A nanobody against a sterol carrier protein from Bacillaceae

The starting design is a nanobody (VHH) of 113 residues, modelled against a sterol carrier protein from Bacillaceae, where it sits across helical surface and a neighbouring strand and loop. All structures and binding outcomes here come from computation, and none has been measured.

Target sequence: MSIHEKLTRLVEAMNSNPTHLSSLNAFYGFEIKDQEENYSVKFEQNRVELLEELIENTDCTLRLKGKHLEELIDGTLNATSAFMMGKIKVDGDLTLALKLQNILKEYRQ

Starting design: DVQLVESGGGLVQPGGSLRLSCAASESIAGIKNLAWYRQGPGEQRELVAVILKSGLTLYADSVKGRFTISRDNAKNMVYLLMSNLRPEDTAVYYCNRGEREPWGQGTQVTVSS

Predicted structure:
Amino acid sequence: MSIHEKLTRLVEAMNSNPTHLSSLNAFYGFEIKDQEENYSVKFEQNRVELLEELIENTDCTLRLKGKHLEELIDGTLNATSAFMMGKIKVDGDLTLALKLQNILKEYRQ
Amino acid sequence: DVQLVESGGGLVQPGGSLRLSCAASESIAGIKNLAWYRQGPGEQRELVAVILKSGLTLYADSVKGRFTISRDNAKNMVYLLMSNLRPEDTAVYYCNRGEREPWGQGTQVTVSS
């Protein structure tokens, strides 16, 4: 399953049941270093929007290999450890990156 | 941008302690991420410790239990207390807000028997 498909299914799940979004209002970027792909995920007003590009005004951009993003979504990568080891680079608000990890736990499966 | 200046490095024997200081040019009370990085000889710069505005701290596995990051918003200072130092802790240590250019000059820590 491609990263795009995984992100699409994740965003659909969040929009179907926004209860666990914790009123998050933040714009995330994902720079996939080894696949020349970029994504943005916008959390706004208890809704989630996926864009197939890196928008200019992200609050938090994660720079990582595609494999690591898949593992993060699937729950097989500990995001905190990956960040401390440099597998995930964070540009912007690290609090939002940690918040994303907690939100992903609620929508994994 | 906030300027961050590192100090407090030096030569220390294994098992010794040092406290590094990072002086900010502006108030750090609103800064969300403050961190120490290090770069050993021939190595890439690596994240050592992070302190968030909330007070939450994170540590690399190699330094857990030996290093303590703290922030003093009143003095606009970030500190790294290093205890039980080992030769592999030898590096130039940098303070930053999350890998933002420009990096400071860093402060050299050398642990040598």
């Amino acid at each position: 399953m491609s990263i795009h498909e995984k992100l699409t299914r994740l965003v659909e799940a969040m929009n179907s049941n926004p209860t666990h979004l914790s009123s998050l209002n933040a714009f995330y970027g994902f720079e996939i270093k080894d696949q020349e792909e970029n994504y943005s995920v916008k959390f706004e007003q208890n809704r989630v929007e996926l864009l197939e590009e890196l928008i200019e005004n992200t609050d938090c951009t994660l720079r990582l290999k595609g494999k690591h993003l898949e593992e993060l979504i699937d729950g097989t990568l500990n995001a905190t450890s990956a960040f401390m080891m440099g597998k995930i680079k964070v540009d912007g608000d690290l609090t939002l990156a940690l918040k994303l990890q907690n939100i992903l736990k609620e929508y994994r499966q | 941008d906030v300027q961050l200046v590192e100090s407090g490095g030096g030569l220390v024997q294994p098992g010794g302690s040092l406290r590094l200081s990072c002086a900010a040019s502006e108030s750090i009370a609103g800064i969300k991420n403050l961190a120490w990085y290090r770069q050993g000889p021939g190595e890439q710069r690596e994240l050592v410790a992070v302190i968030l505005k909330s007070g939450l701290t994170l540590y690399a596995d190699s330094v857990k239990g030996r290093f303590t990051i703290s922030r003093d918003n009143a003095k606009n200072m970030v500190y790294l207390l290093m205890s039980n130092l080992r030769p592999e802790d030898t590096a130039v240590y940098y303070c930053n807000r999350g890998e933002r250019e420009p990096w400071g000059q860093g402060t050299q820590v050398t642990v040598s028997s």

Residues are numbered sequentially along each chain, without an antibody numbering scheme. On the helical side, the binder's framework Leu47 and CDR2 Val50 rest on target Phe83 and Met84. Also in CDR2, Leu58 lies against target Thr80 and Met84, and Leu52 against Leu94. In CDR1, Lys32 forms a salt bridge with the target's loop residue Asp93, while Asn33 touches Leu94 and hydrogen-bonds to the backbone of Gly92 and Leu94. From CDR3, Glu99 pairs with Lys89 on the target's strand.

Each round mutates the reference, meaning the best design so far, and is judged against it.

Round 1. With E99P applied, predicted binding to the target is greatly reduced. Glu99 in CDR3 supplies the negative charge opposite target Lys89. Proline has no charge and also constrains the backbone, and either could explain why the variant finds no reliable placement.

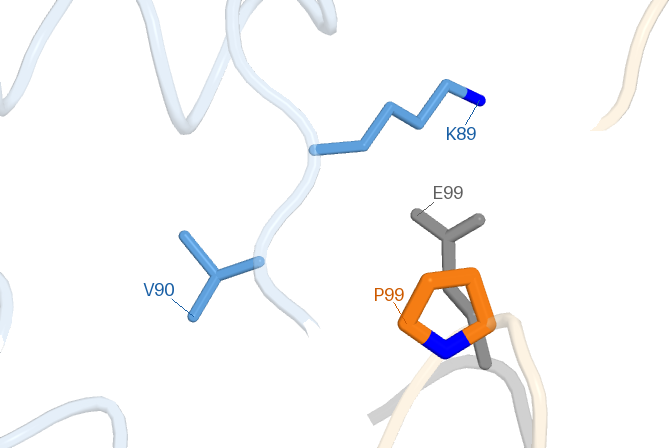
E99P laid onto the reference pose near target Lys89 and Val90, with the old side chain in gray, the new one in orange and target residues in blue. These views use one predicted model apiece and draw its polar contacts as dashes; a bond that most other predictions lack is treated as absent in the text.

Round 2. After L58K, the binder is expected to hold the target far more loosely than the reference does, and its position becomes uncertain. Leu58 covers target Thr80 and Met84. Lysine would bring a charge to this largely nonpolar patch, probably at the cost of shedding water with little in return.

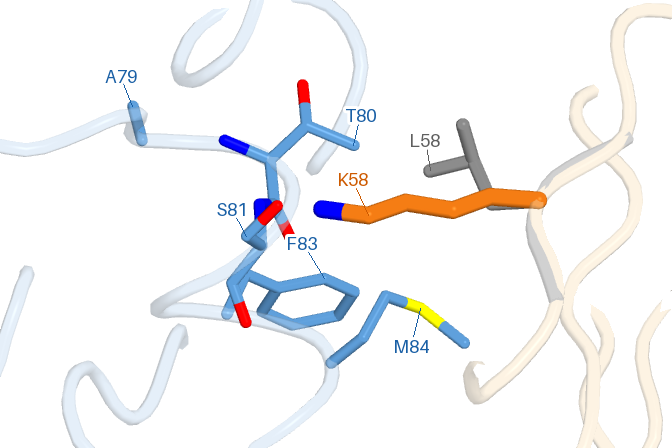
L58K laid onto the reference pose beside target Thr80, Phe83 and Met84.

Round 3. If E99K is engineered into this binder, the target is predicted to find it a much looser partner. No dependable pose emerges. The mutation swaps a salt bridge for a positive charge facing target Lys89. Since proline also fares badly, losing the acid is the likely common cause.

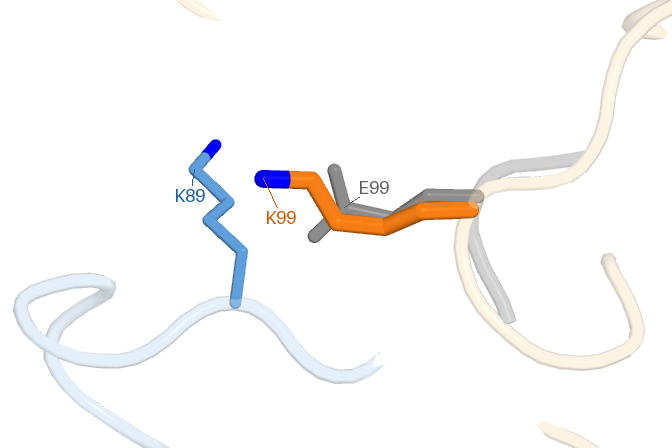
E99K laid onto the reference pose opposite target Lys89.

Round 4. The K32R/L58F variant, set against the reference, is a weaker binder in the prediction, and its docking is unresolved. Arginine keeps the charge that CDR1 offers target Asp93, and phenylalanine keeps CDR2 nonpolar over Thr80 and Met84. Both are bulkier than what they replace, so fit may be the problem, but their effects cannot be separated.

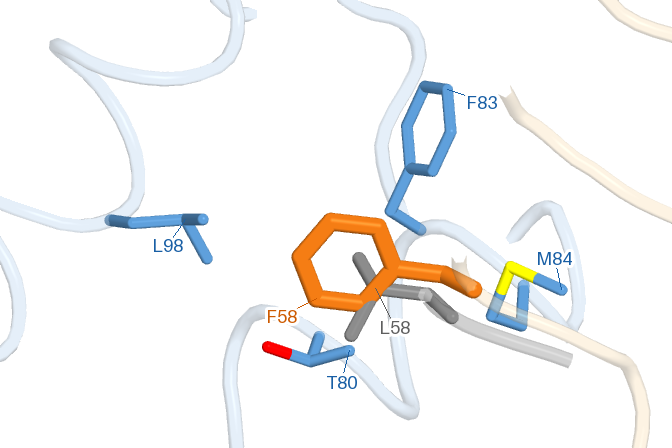
L58F with target Thr80, Phe83, Met84 and Leu98.

Round 5. With Y59V applied, modelled binding is roughly maintained. Tyr59 in CDR2 only grazes target Met84, as does valine, which suggests that the ring contributes little. Binder Leu58 gains contact with target Phe83, but the reference stays.

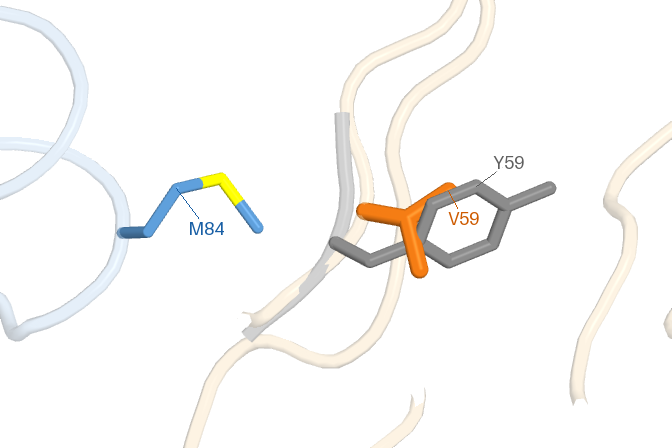
Y59V near target Met84.

Round 6. After N33L, the computed hold on the target is looser than that of the reference, with no well-defined pose. Leucine resembles asparagine in size but lacks its amide. The likely loss is the hydrogen bonding from CDR1 to the backbone of target Gly92 and Leu94.

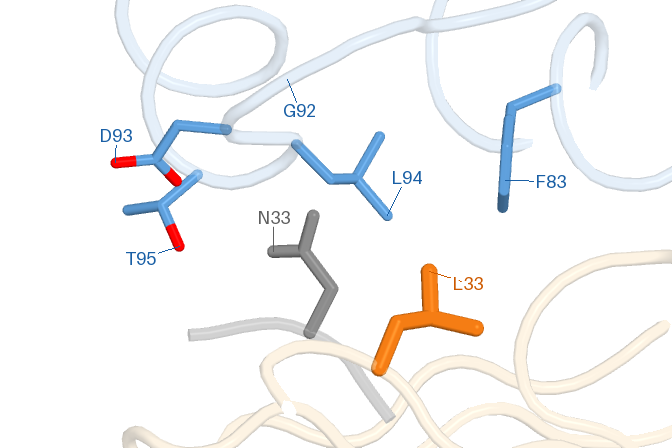
N33L among target Phe83, Gly92, Asp93 and Leu94.

Round 7. If L58P is introduced, the binder is expected to be a looser partner for the target. The model cannot place it with confidence. Proline lacks leucine's reach toward target Thr80 and Met84 and may distort the CDR2 backbone, so being nonpolar seems insufficient here.

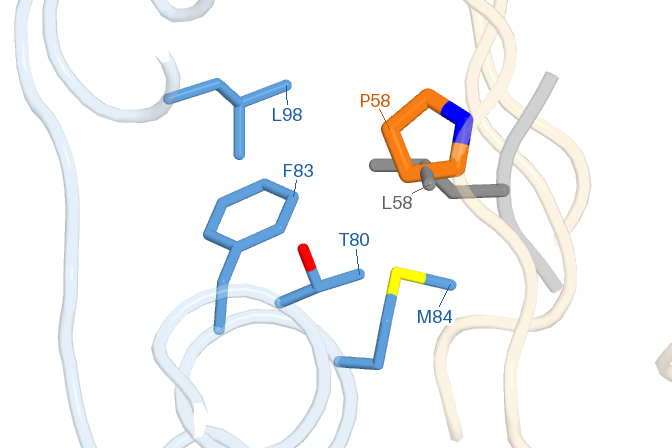
L58P beside target Thr80, Phe83, Met84 and Leu98.

Round 8. The V50I variant is predicted to bind more weakly than the reference, and no trustworthy pose results. Val50 in CDR2 sits against target Phe83 and Met84. Isoleucine adds just one carbon, so the space may already be full.

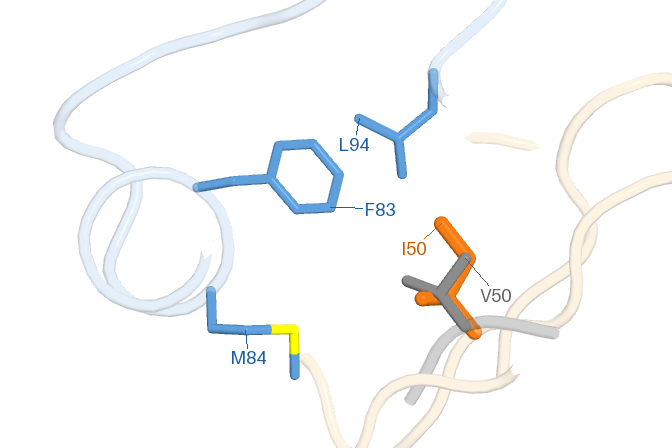
V50I with target Phe83, Met84 and Leu94.

Round 9. With N33Q applied, binding is predicted to stay about level, and the reference is kept. Glutamine preserves the hydrogen bonds to the backbone of target Gly92 and Leu94, although it gives up asparagine's packing against Leu94. Set beside the leucine result, this suggests that the polar group matters more than the exact length.

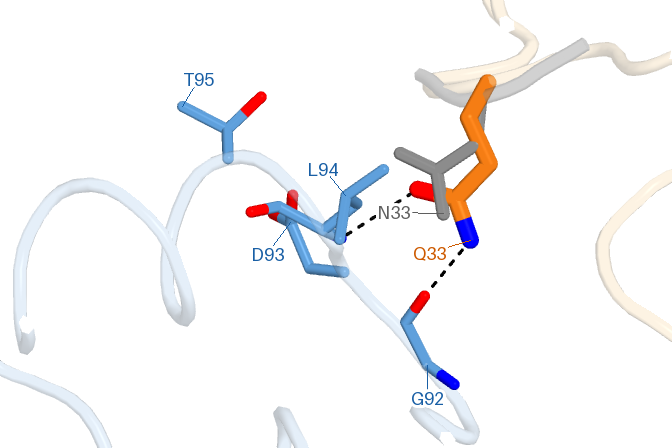
N33Q beside target Gly92, Asp93, Leu94 and Thr95.

Round 10. After Y59M/E99D, the binder is modelled as holding the target more tightly, and this variant becomes the reference. Met59 only brushes target Met84, as tyrosine does, and the shorter Asp99 keeps the salt bridge to Lys89. Binder Leu58 adds contact with target Phe83, but it also does so in round 5 without benefit. The contacts do not explain the gain, and this round cannot assign it to either mutation.

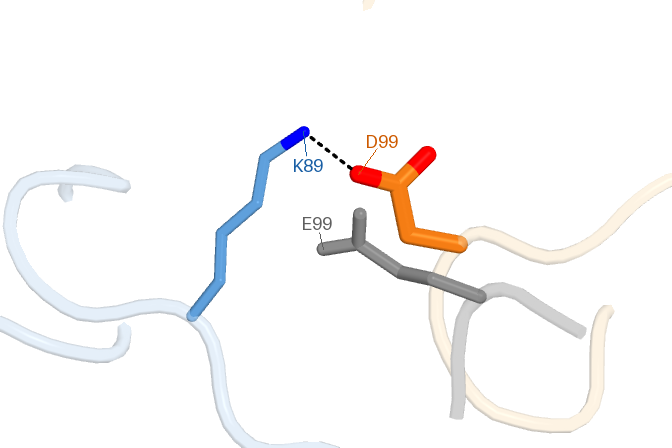
E99D opposite target Lys89.

Round 11. If K32H is built in, the target is expected to find the binder an essentially unchanged partner. His32 gives up lysine's salt bridge to target Asp93 and lies against both Gly92 and Asp93. Meanwhile, binder Asp99 settles against target Lys89, and binder Asn33 loses its packing on Leu94. These changes may offset one another, and the mutation is not carried forward.

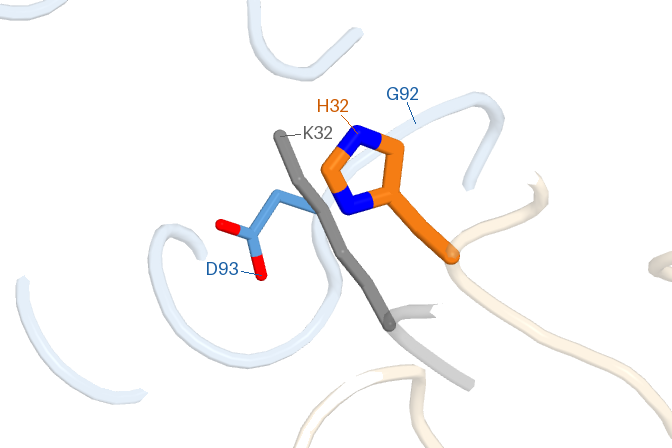
K32H at target Gly92 and Asp93.

Round 12. The N33Y variant, set against the reference, is a stronger predicted binder and takes its place. Asparagine's hydrogen bonds to the backbone of target Gly92 and Leu94 give way to one with the backbone of Val90, and the ring packs against Phe83, Val90 and Leu94. Tyrosine plausibly gains by covering nonpolar surface while keeping a polar anchor. Nearby, binder Lys32 loses its salt bridge to target Asp93 and picks up Gly92, and binder Asp99 nestles against Lys89.

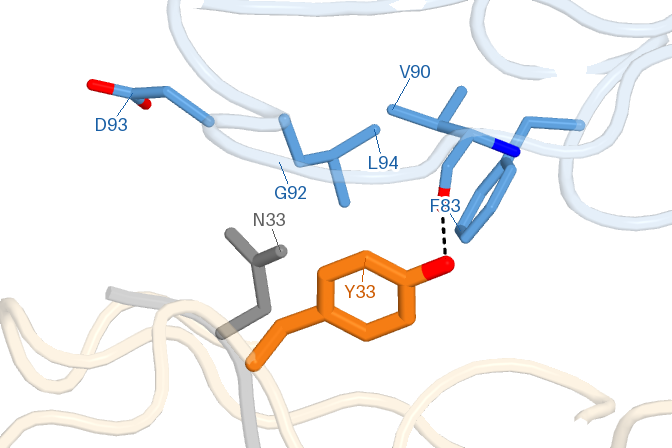
N33Y among target Phe83, Val90, Gly92, Asp93 and Leu94.

Round 13. With Y33I applied, computed binding falls sharply and the pose is no longer reliable. Isoleucine offers neither the ring that spans target Phe83, Val90 and Leu94 nor the hydroxyl for the Val90 backbone. As with leucine earlier, a purely aliphatic side chain appears unsuited to this position.

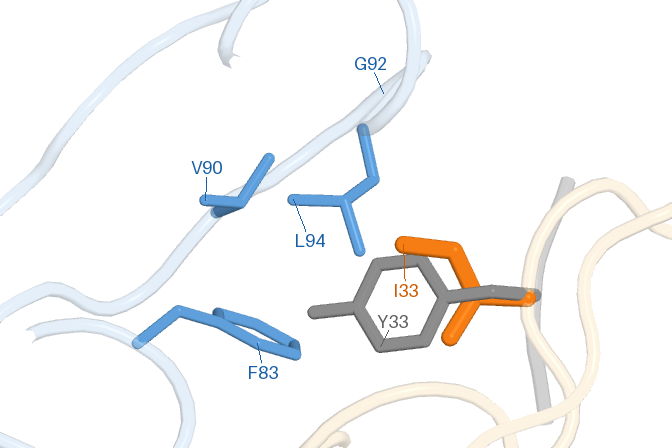
Y33I near target Phe83, Val90, Gly92 and Leu94.

Round 14. After K32H, now alongside Tyr33, the binder is predicted to grip more tightly than the reference and replaces it. Lysine and histidine both lie against target Gly92 and Asp93, so the contacts alone do not show why. One possible difference from round 11 is that lysine here has no salt bridge left to lose. A neutral mutation can become useful once its neighbour changes.

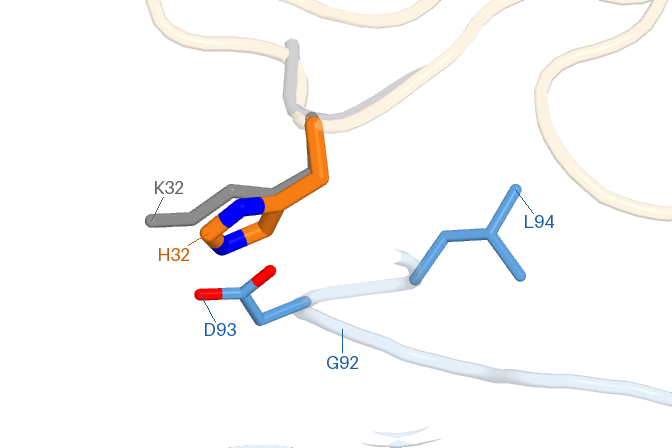
K32H with target Gly92, Asp93 and Leu94.

Round 15. If H32V is engineered in, the target is expected to find the binder a far looser partner. Valine still meets target Asp93 but no longer touches Gly92. Lysine and histidine are both longer and polar, so a short, branched, nonpolar side chain probably suits this acidic loop poorly.

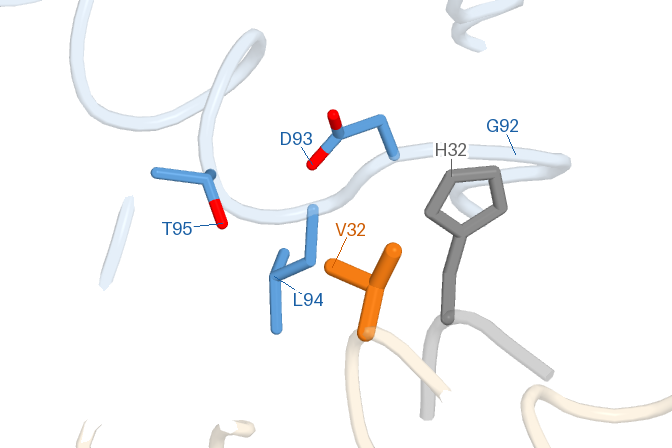
H32V beside target Gly92, Asp93, Leu94 and Thr95.

Round 16. The L52S/M59Y variant is about equivalent to the reference in predicted binding and is not adopted. In the reference, Leu52 rests on target Leu94 and Thr95, whereas serine makes no lasting contact. Position 59 remains at the fringe of target Met84. Leucine's packing seems dispensable, unless the restored tyrosine compensates.

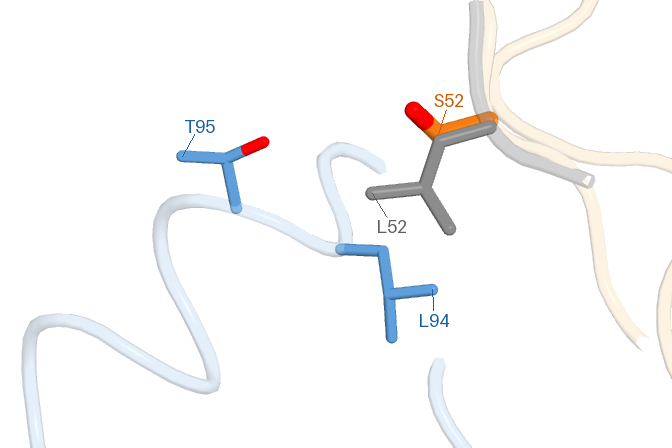
L52S near target Leu94 and Thr95.

Round 17. With M59Y applied alone, predicted binding is about the same, and the reference stands. Either side chain merely skims target Met84. This argues against compensation in round 16, so Ser52 appears to be tolerated. It also points to E99D as the likelier source of the gain in round 10, although the background has since changed.

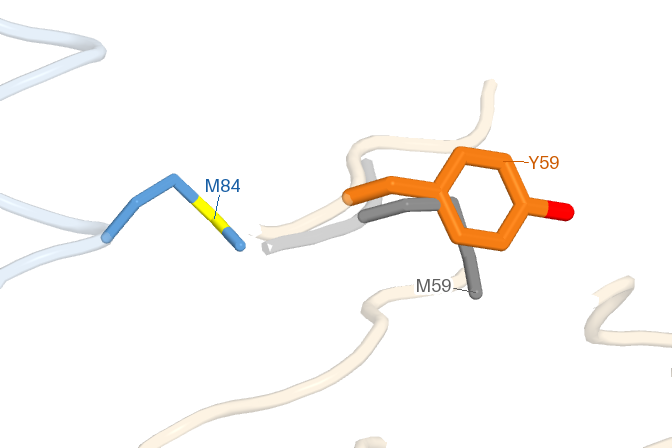
M59Y near target Met84.

The best design overall comes from round 14 and carries K32H/N33Y/Y59M/E99D. It is predicted to bind far better than the starting design, though confidence in its modelled interface is only moderate.

Final design: DVQLVESGGGLVQPGGSLRLSCAASESIAGIHYLAWYRQGPGEQRELVAVILKSGLTLMADSVKGRFTISRDNAKNMVYLLMSNLRPEDTAVYYCNRGDREPWGQGTQVTVSS

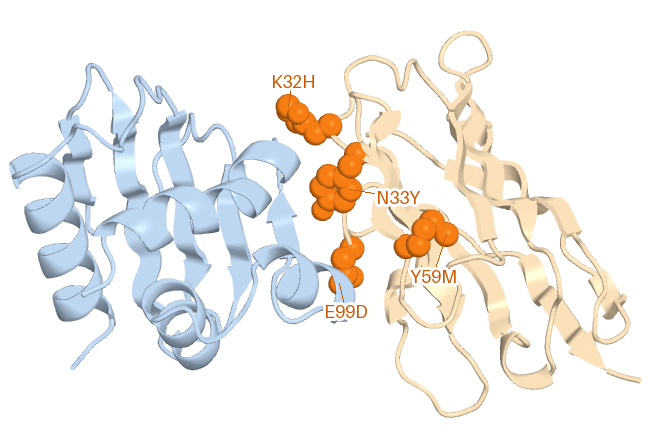
The whole final complex, with the target in pale blue, the binder in pale orange and the side chains that differ from the start as orange spheres.

On the target's helical patch of Thr80, Phe83 and Met84, the predictions favor closely fitted aliphatic side chains: the binder's Leu47, Val50 and Leu58, of which Leu47 is untested. They disfavor isoleucine at 50 and lysine or proline at 58, while phenylalanine at 58 fares poorly in its only, paired, test. Positions 52 and 59 appear more forgiving.

Along the target's strand and loop, the predictions favor a side chain at binder position 33 that can hydrogen-bond to the backbone, best of all tyrosine, which in the final design bonds to Val90 and covers Phe83 and Leu94. Beside that tyrosine, histidine is preferred at 32, against target Gly92 and Asp93. Position 99 calls for an acid, probably aspartate, facing target Lys89, and the unmutated binder Arg100 adds a salt bridge to target Asp91 in the final model. The choices to avoid on this side are leucine or isoleucine at 33, valine at 32, and proline or lysine at 99.